The target is a GIY-YIG nuclease family protein from Streptomyces, possibly a single domain of it. The site, approached here by a 116-residue nanobody, consists mostly of loops, with contributions from strands and a helix.

Target sequence: MRTYVIGIEGSSLVKIGQTSVEPRERRGALQTGLPFELTLLWSVLGDYEAQLHERFAEYRVRGEWFDLSPLGDPLQVIQDAVKRLVVQSAIR

Starting nanobody: QVQLVESGGGLVQPRGSLRLSCAASGFISSLDFLSWYRQAPGKEREMVSTIGFIGSFTNYSDSVKGRFTISRDNAKNTVYLHMNSLKPEDTAVYYCNAFSEEESPWGQGTQVTVSS

In silico complex, binder last:
Amino acid sequence: MRTYVIGIEGSSLVKIGQTSVEPRERRGALQTGLPFELTLLWSVLGDYEAQLHERFAEYRVRGEWFDLSPLGDPLQVIQDAVKRLVVQSAIR
Amino acid sequence: QVQLVESGGGLVQPRGSLRLSCAASGFISSLDFLSWYRQAPGKEREMVSTIGFIGSFTNYSDSVKGRFTISRDNAKNTVYLHMNSLKPEDTAVYYCNAFSEEESPWGQGTQVTVSS
């Protein structure tokens, strides 16, 4: 399982999801159904979807889509959150 | 599964206006985007406009920008295409298409004819 982050060209919206296939393949599958460009911003080994969705619930727009721009750079914000989840897991 | 039903097509004079509707039913909580496409006789289907069920995302093709407006009514699960300043070139069958991770259903289409 991998956690992935997809952005939309010209938008602050990001999709935070999980996949069992390669994240590039997941983006490609989603892309075929949409007339605008999706960008794979980041992916990481592990399933952090539920924890990230809970952490960012206040910024949820709909489903798996979030507007994290009030928190700063969305990618850095997500990466920092995963780093904390990894550290917390290791301490236990 | 999701079902889409278009309505509002018809015959209209140049510089006139129409409002198309795309009503969604079924498992609509999974839908992320809805797009309008059109296909004129002898031409390939082309994108017209997209609206997200996420935030205020909207997108328009250059050929309709400034003349068409896409909007949504969440209470009715309906997306509208407001078409103004219509031209004979806008004559086509208009289709709505929804997008989710599970499916990308199409409506049956509604004919728009702009007479000379």

Numbering is sequential along each chain rather than by an antibody scheme, and mutations always refer to the nanobody. The target offers nonpolar side chains (Ile8, Leu13, Leu30, Leu34, Pro35, Phe36, Val61, Trp65) alongside charged ones (Lys15, Arg26, Arg62, Glu64). All structures and binding changes are computed predictions, not measurements. Each trial is compared with the baseline, the best design up to that point.

Trial 1 makes F99W in CDR3, where Phe99 rests on target Leu30, Gly33 and Leu34. Our model estimates that the mutation boosts binding, and it enters the baseline. Trp99 keeps the same partners, probably covering them more fully with its larger ring, and binder Asp32 gains a hydrogen bond to target Trp65.

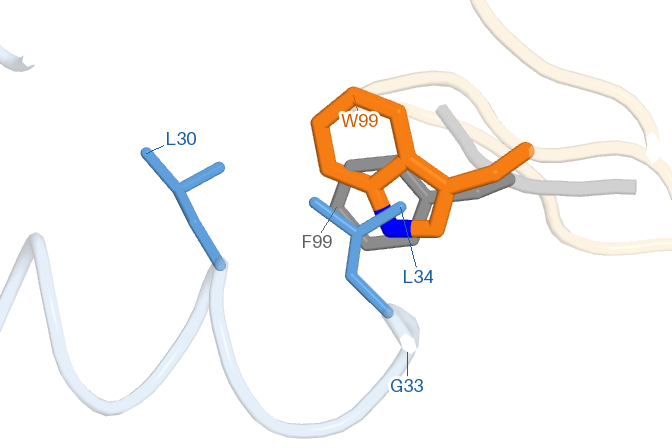
F99W beside target Leu30, Gly33 and Leu34, with the old side chain gray, the new one orange and target residues blue. Dashes in these pictures mark polar contacts in a single prediction; only those that persist from model to model count as bonds in the text.

Trial 2 combines S30A and D32L in CDR1. Ser30 grazes target Arg62, while Asp32 lies against target Trp65 and hydrogen-bonds to it. The predicted outcome is an essentially unchanged complex, and the baseline stands. Ala30 remains marginal, and Leu32 contacts Arg62 and Trp65, perhaps replacing the hydrogen bond with comparable nonpolar contact.

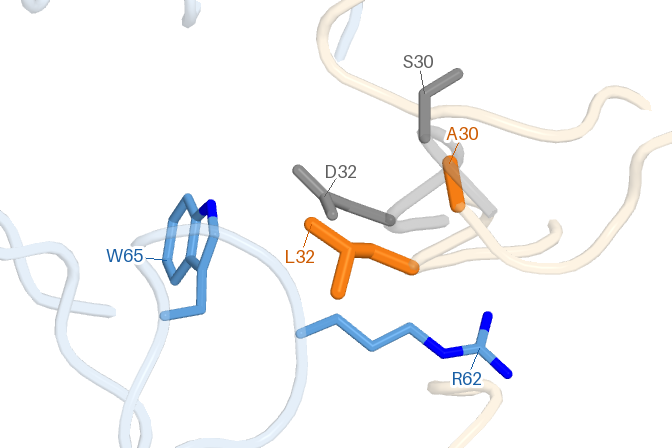
D32L and S30A with target Arg62 and Trp65.

Trial 3 pairs I28L with F33L. Ile28 makes a backbone hydrogen bond to target Arg62, and Phe33 nestles among target Ile8, Leu34, Phe36 and Trp65. Once these are introduced, the modelled interaction weakens greatly, and the pair is dropped. No reliable binding geometry emerges. Loss of the aromatic ring is the likelier cause, though neither mutation is isolated.

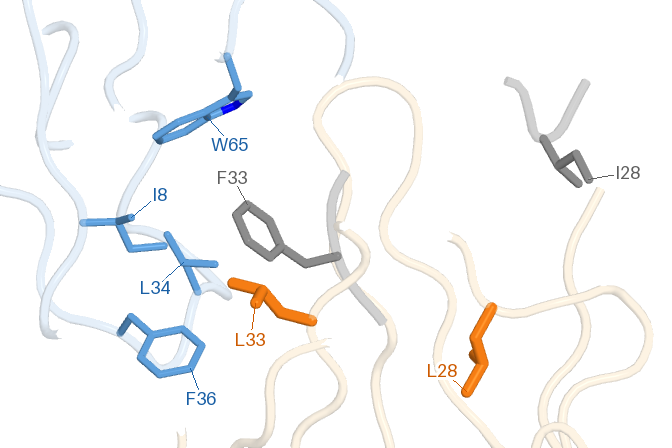
F33L and I28L with target Ile8, Leu34, Phe36 and Trp65.

Trial 4 makes F53L and I54G in CDR2. Phe53 leans on target Arg62, and Ile54 on target Leu13, Val61, Arg62 and Trp65. In our computational screen, the pair is predicted to strengthen binding greatly, and both are carried forward. Leu53 keeps its contact and adds a backbone hydrogen bond to Arg62, while Gly54 only brushes Val61 and Arg62. Less bulk, or glycine's backbone freedom, may let the loop settle better.

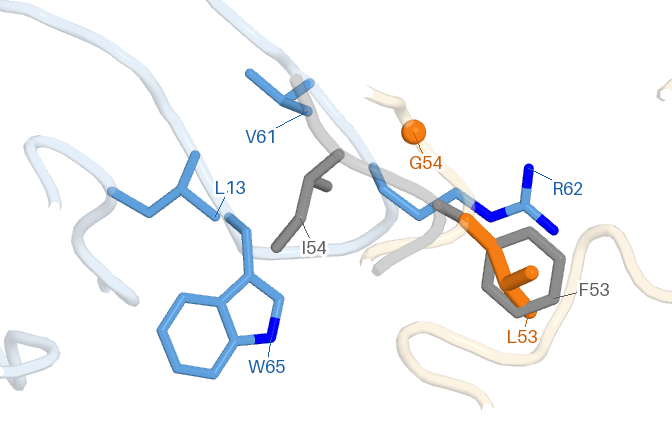
I54G and F53L with target Leu13, Val61, Arg62 and Trp65.

Trial 5 introduces L34V, G52M and S104N, at positions with no persistent target contact. The variant's predicted affinity is higher than the baseline's, and all three are kept. Met52 reaches target Leu13, Val61, Arg62 and Trp65, the surface Ile54 once covered. Val34 stays clear of the target, and Asn104 grazes target Gly33. Binder Trp99 gains a hydrogen bond to the backbone of target Leu30, while Leu53 loses its own to Arg62. The flexible, nonpolar methionine plausibly contributes most, but is not tested alone.

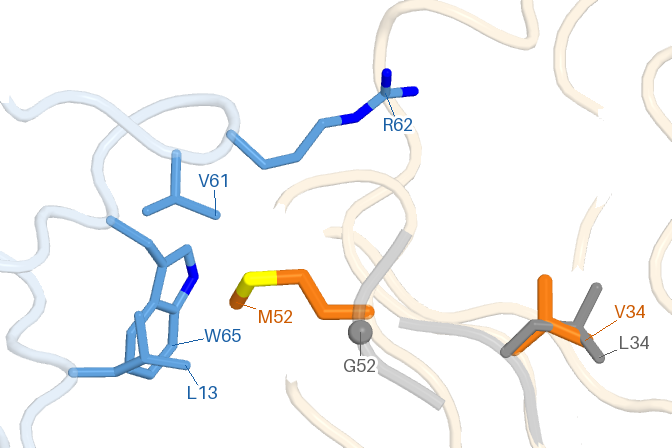
G52M and L34V with target Leu13, Val61, Arg62 and Trp65.

Trial 6 combines I28F and E101V. Ile28 has its backbone bond to target Arg62. Glu101 touches target Leu30 and forms salt bridges with target Lys15 and Arg26, but sits near the like-charged target Glu64. Our model estimates little change in binding, so neither is retained. Phe28 preserves the backbone bond, and Val101 touches only Leu30. Relief of repulsion may offset the lost salt bridges.

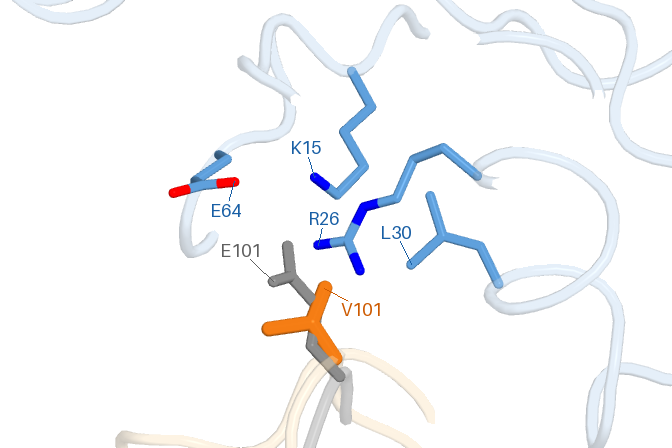
E101V with target Lys15, Arg26, Leu30 and Glu64.

Trial 7 makes G54I alone, where Gly54 skims target Val61 and Arg62. The computed outcome is a strongly destabilized complex, and glycine stays. Ile54 contacts Arg62, but binder Met52 loses that contact and binder Phe33 loses target Ile8. With Met52 present, a side chain here appears to crowd the interface or strain the loop.

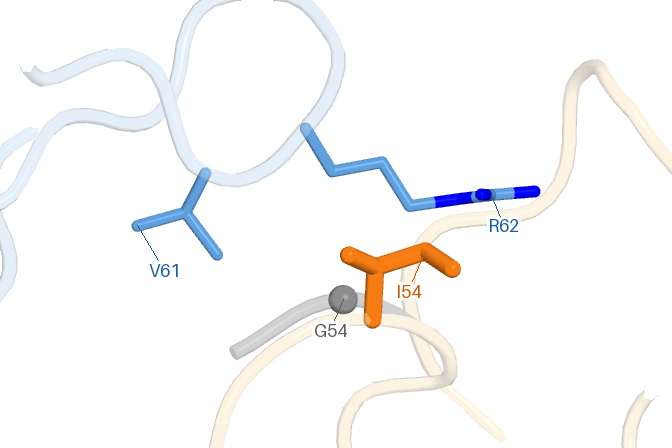
G54I with target Val61 and Arg62.

Trial 8 makes L31I, where Leu31 forms a backbone hydrogen bond to target Arg62. With this mutation, the modelled interaction persists nearly unaltered, and the baseline is kept. Ile31 makes the same bond, as expected for a main-chain contact.

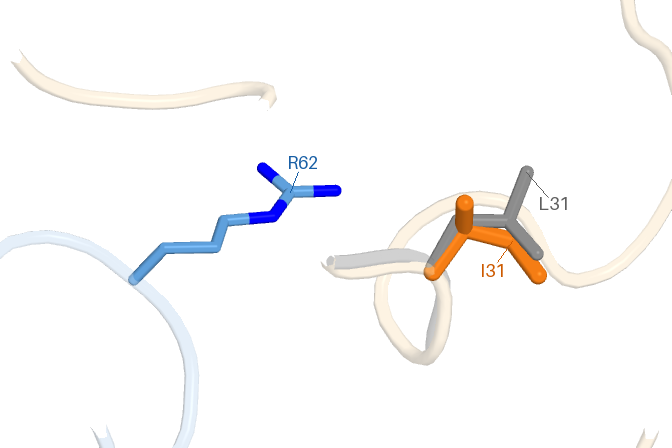
L31I with target Arg62.

Trial 9 combines L31A, L53V and G54R. Leu31 bonds to target Arg62 through the backbone, Leu53 rests on it, and Gly54 grazes it and target Val61. The set is predicted to weaken binding and is discarded. Ala31 keeps the bond, Val53 scarcely reaches Arg62, and Arg54 puts a positive charge against it. Repulsion may compound the cost of replacing glycine.

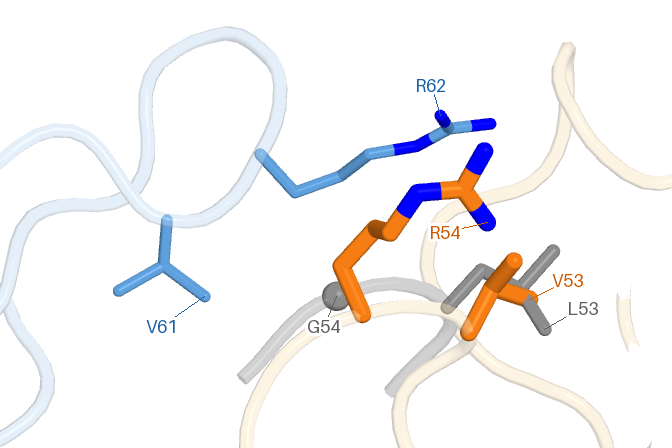
G54R and L53V with target Val61 and Arg62.

Trial 10 introduces D32G, T50R and N59L. Asp32 bonds to target Trp65, Thr50 lies against target Phe36, and Asn59 lightly touches that ring. Predicted affinity is far lower than the baseline's, and none is kept. The variant has no dependable placement on the target. A long, charged arginine may suit Phe36 poorly, or glycine may loosen CDR1; the effects cannot be separated.

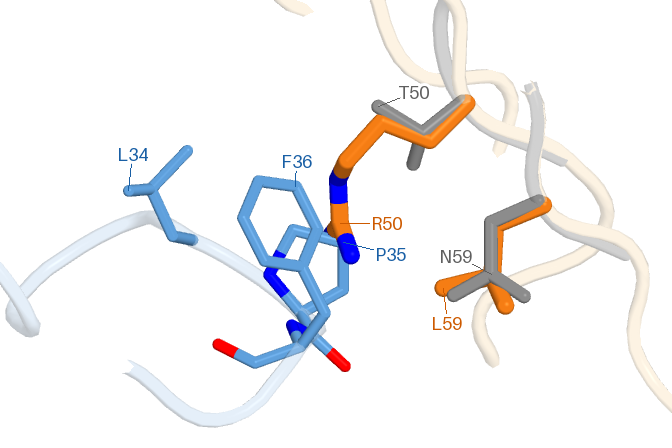
T50R and N59L, overlaid on the baseline pose, with target Leu34, Pro35 and Phe36.

Trial 11 pairs L53M with G55R. Leu53 contacts target Arg62, and Gly55 just reaches target Val61. Our model estimates diminished binding, so the baseline stands. Met53 still touches Arg62, while Arg55 lies on Val61 and forms a salt bridge with target Asp67. These contacts do not explain the decline; losing glycine's flexibility is one possibility.

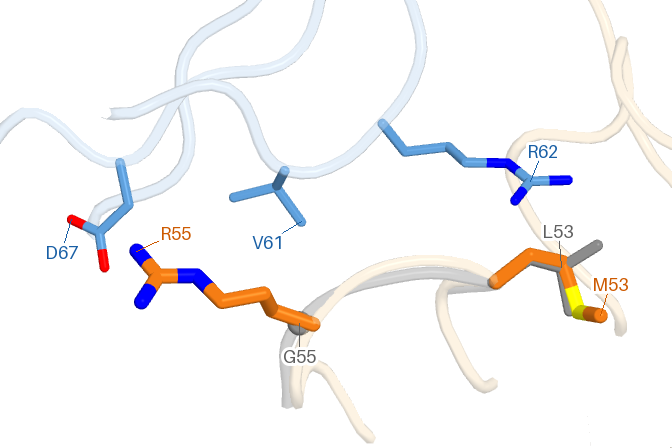
G55R and L53M with target Val61, Arg62 and Asp67.

Trial 12 makes I28R, F57L and N104R. Ile28 bonds to target Arg62, Phe57 covers target Ile8, Ser11, Leu13 and Phe36, and Asn104 grazes target Gly33. The predicted outcome is a complex of about equal stability, and the set is not adopted. Arg28 makes no lasting contact, Leu57 keeps all its partners but Ser11, and Arg104 hydrogen-bonds to the backbone of target Ala29 and Thr32. Gains and losses may cancel.

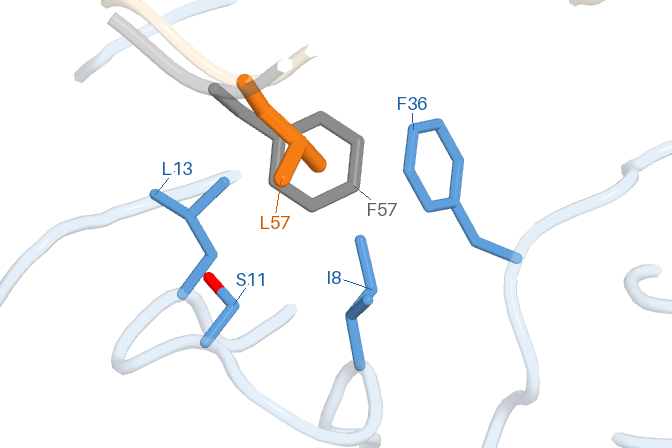
F57L with target Ile8, Ser11, Leu13 and Phe36.

Trial 13 combines D32G, S35G and L53D. Asp32 engages target Trp65, Ser35 brushes target Pro35, and Leu53 rests on target Arg62. Once these are introduced, the modelled interaction weakens sharply, and all are dropped. No trustworthy pose results, despite the acid offered to Arg62. D32G is shared with trial 10, casting suspicion on it without isolating it.

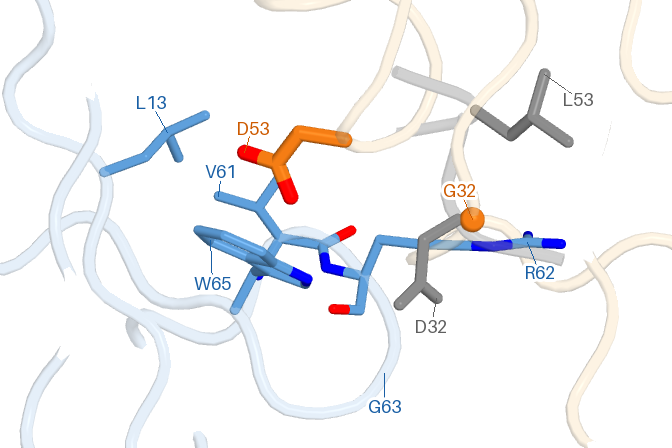
D32G and L53D, overlaid on the baseline pose, with target Leu13, Val61, Arg62, Gly63 and Trp65.

Trial 14 pairs L53V with G54I, where Leu53 contacts target Arg62 and Gly54 skims it and target Val61. The pair is predicted to weaken binding greatly and is set aside. Ile54 meets Arg62, Val53 disengages, and binder Ile28 and Trp99 lose hydrogen bonds. Shortening residue 53 apparently does not make room for isoleucine.

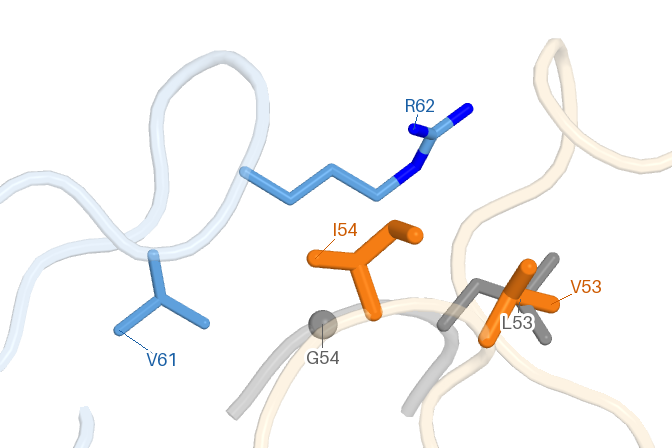
G54I and L53V with target Val61 and Arg62.

Trial 15 introduces L31F, L53I and G54K. At target Arg62, Leu31 supplies a backbone bond, Leu53 side-chain contact and Gly54 a light touch. Predicted affinity is lower than the baseline's, and none is retained. Phe31 keeps the bond, Ile53 loses contact, and Lys54 lies against Arg62, which binder Met52 no longer touches. This again suggests crowding at position 54.

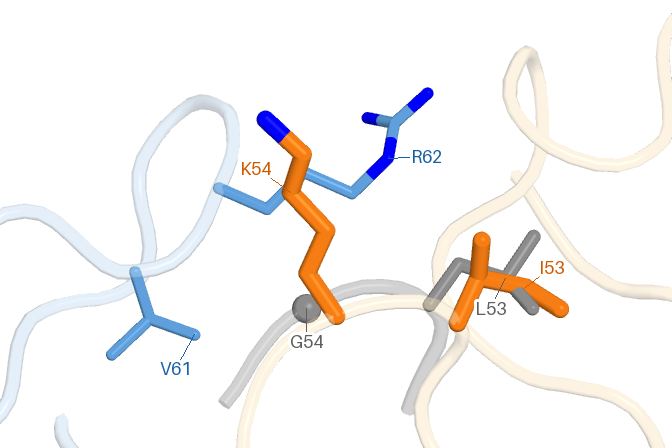
G54K and L53I with target Val61 and Arg62.

Trial 16 makes F33M, where Phe33 sits among target Ile8, Leu34, Phe36 and Trp65. Our model estimates that it diminishes binding, so phenylalanine stays. Met33 keeps only Phe36 and Trp65, suggesting that a broad ring spans this patch better than an aliphatic chain.

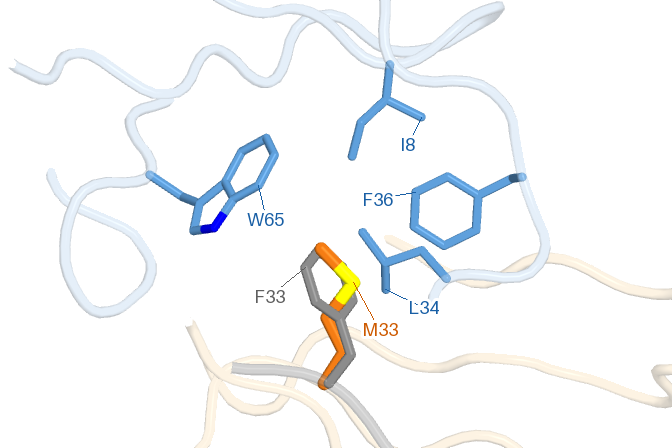
F33M with target Ile8, Leu34, Phe36 and Trp65.

The best design is that of trial 5, carrying L34V, G52M, F53L, I54G, F99W and S104N. Its interface is modelled with confidence, and its predicted binding is far better than the starting nanobody's.

Final sequence: QVQLVESGGGLVQPRGSLRLSCAASGFISSLDFVSWYRQAPGKEREMVSTIMLGGSFTNYSDSVKGRFTISRDNAKNTVYLHMNSLKPEDTAVYYCNAWSEEENPWGQGTQVTVSS

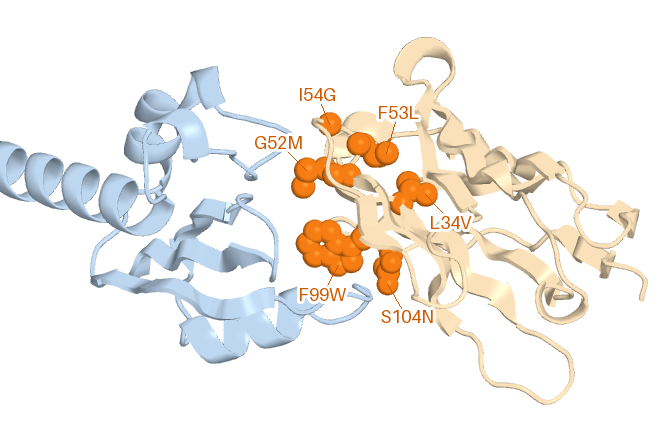
The final complex, with the target pale blue, the binder pale orange and side chains that differ from the start as orange spheres.

The predictions favor broad nonpolar coverage of this target: phenylalanine at binder position 33 against target Ile8, Leu34, Phe36 and Trp65, and tryptophan at 99 over target Leu30, Gly33 and Leu34. In CDR2 they favor glycine at 54, alongside Met52 reaching target Leu13, Val61 and Trp65, Leu53 on target Arg62, and a hydrophobic residue at 57 over target Ile8, Leu13 and Phe36. Positions 28 and 31 meet Arg62 through backbone bonds and appear to tolerate some substitution, while the salt bridges of Glu101 seem dispensable. The clearest things to avoid are a bulky side chain at 54 and loss of the ring at 33. Glycine at 32, arginine at 50 or 55, and aspartate at 53 are also suspect, though each was tried only with other mutations.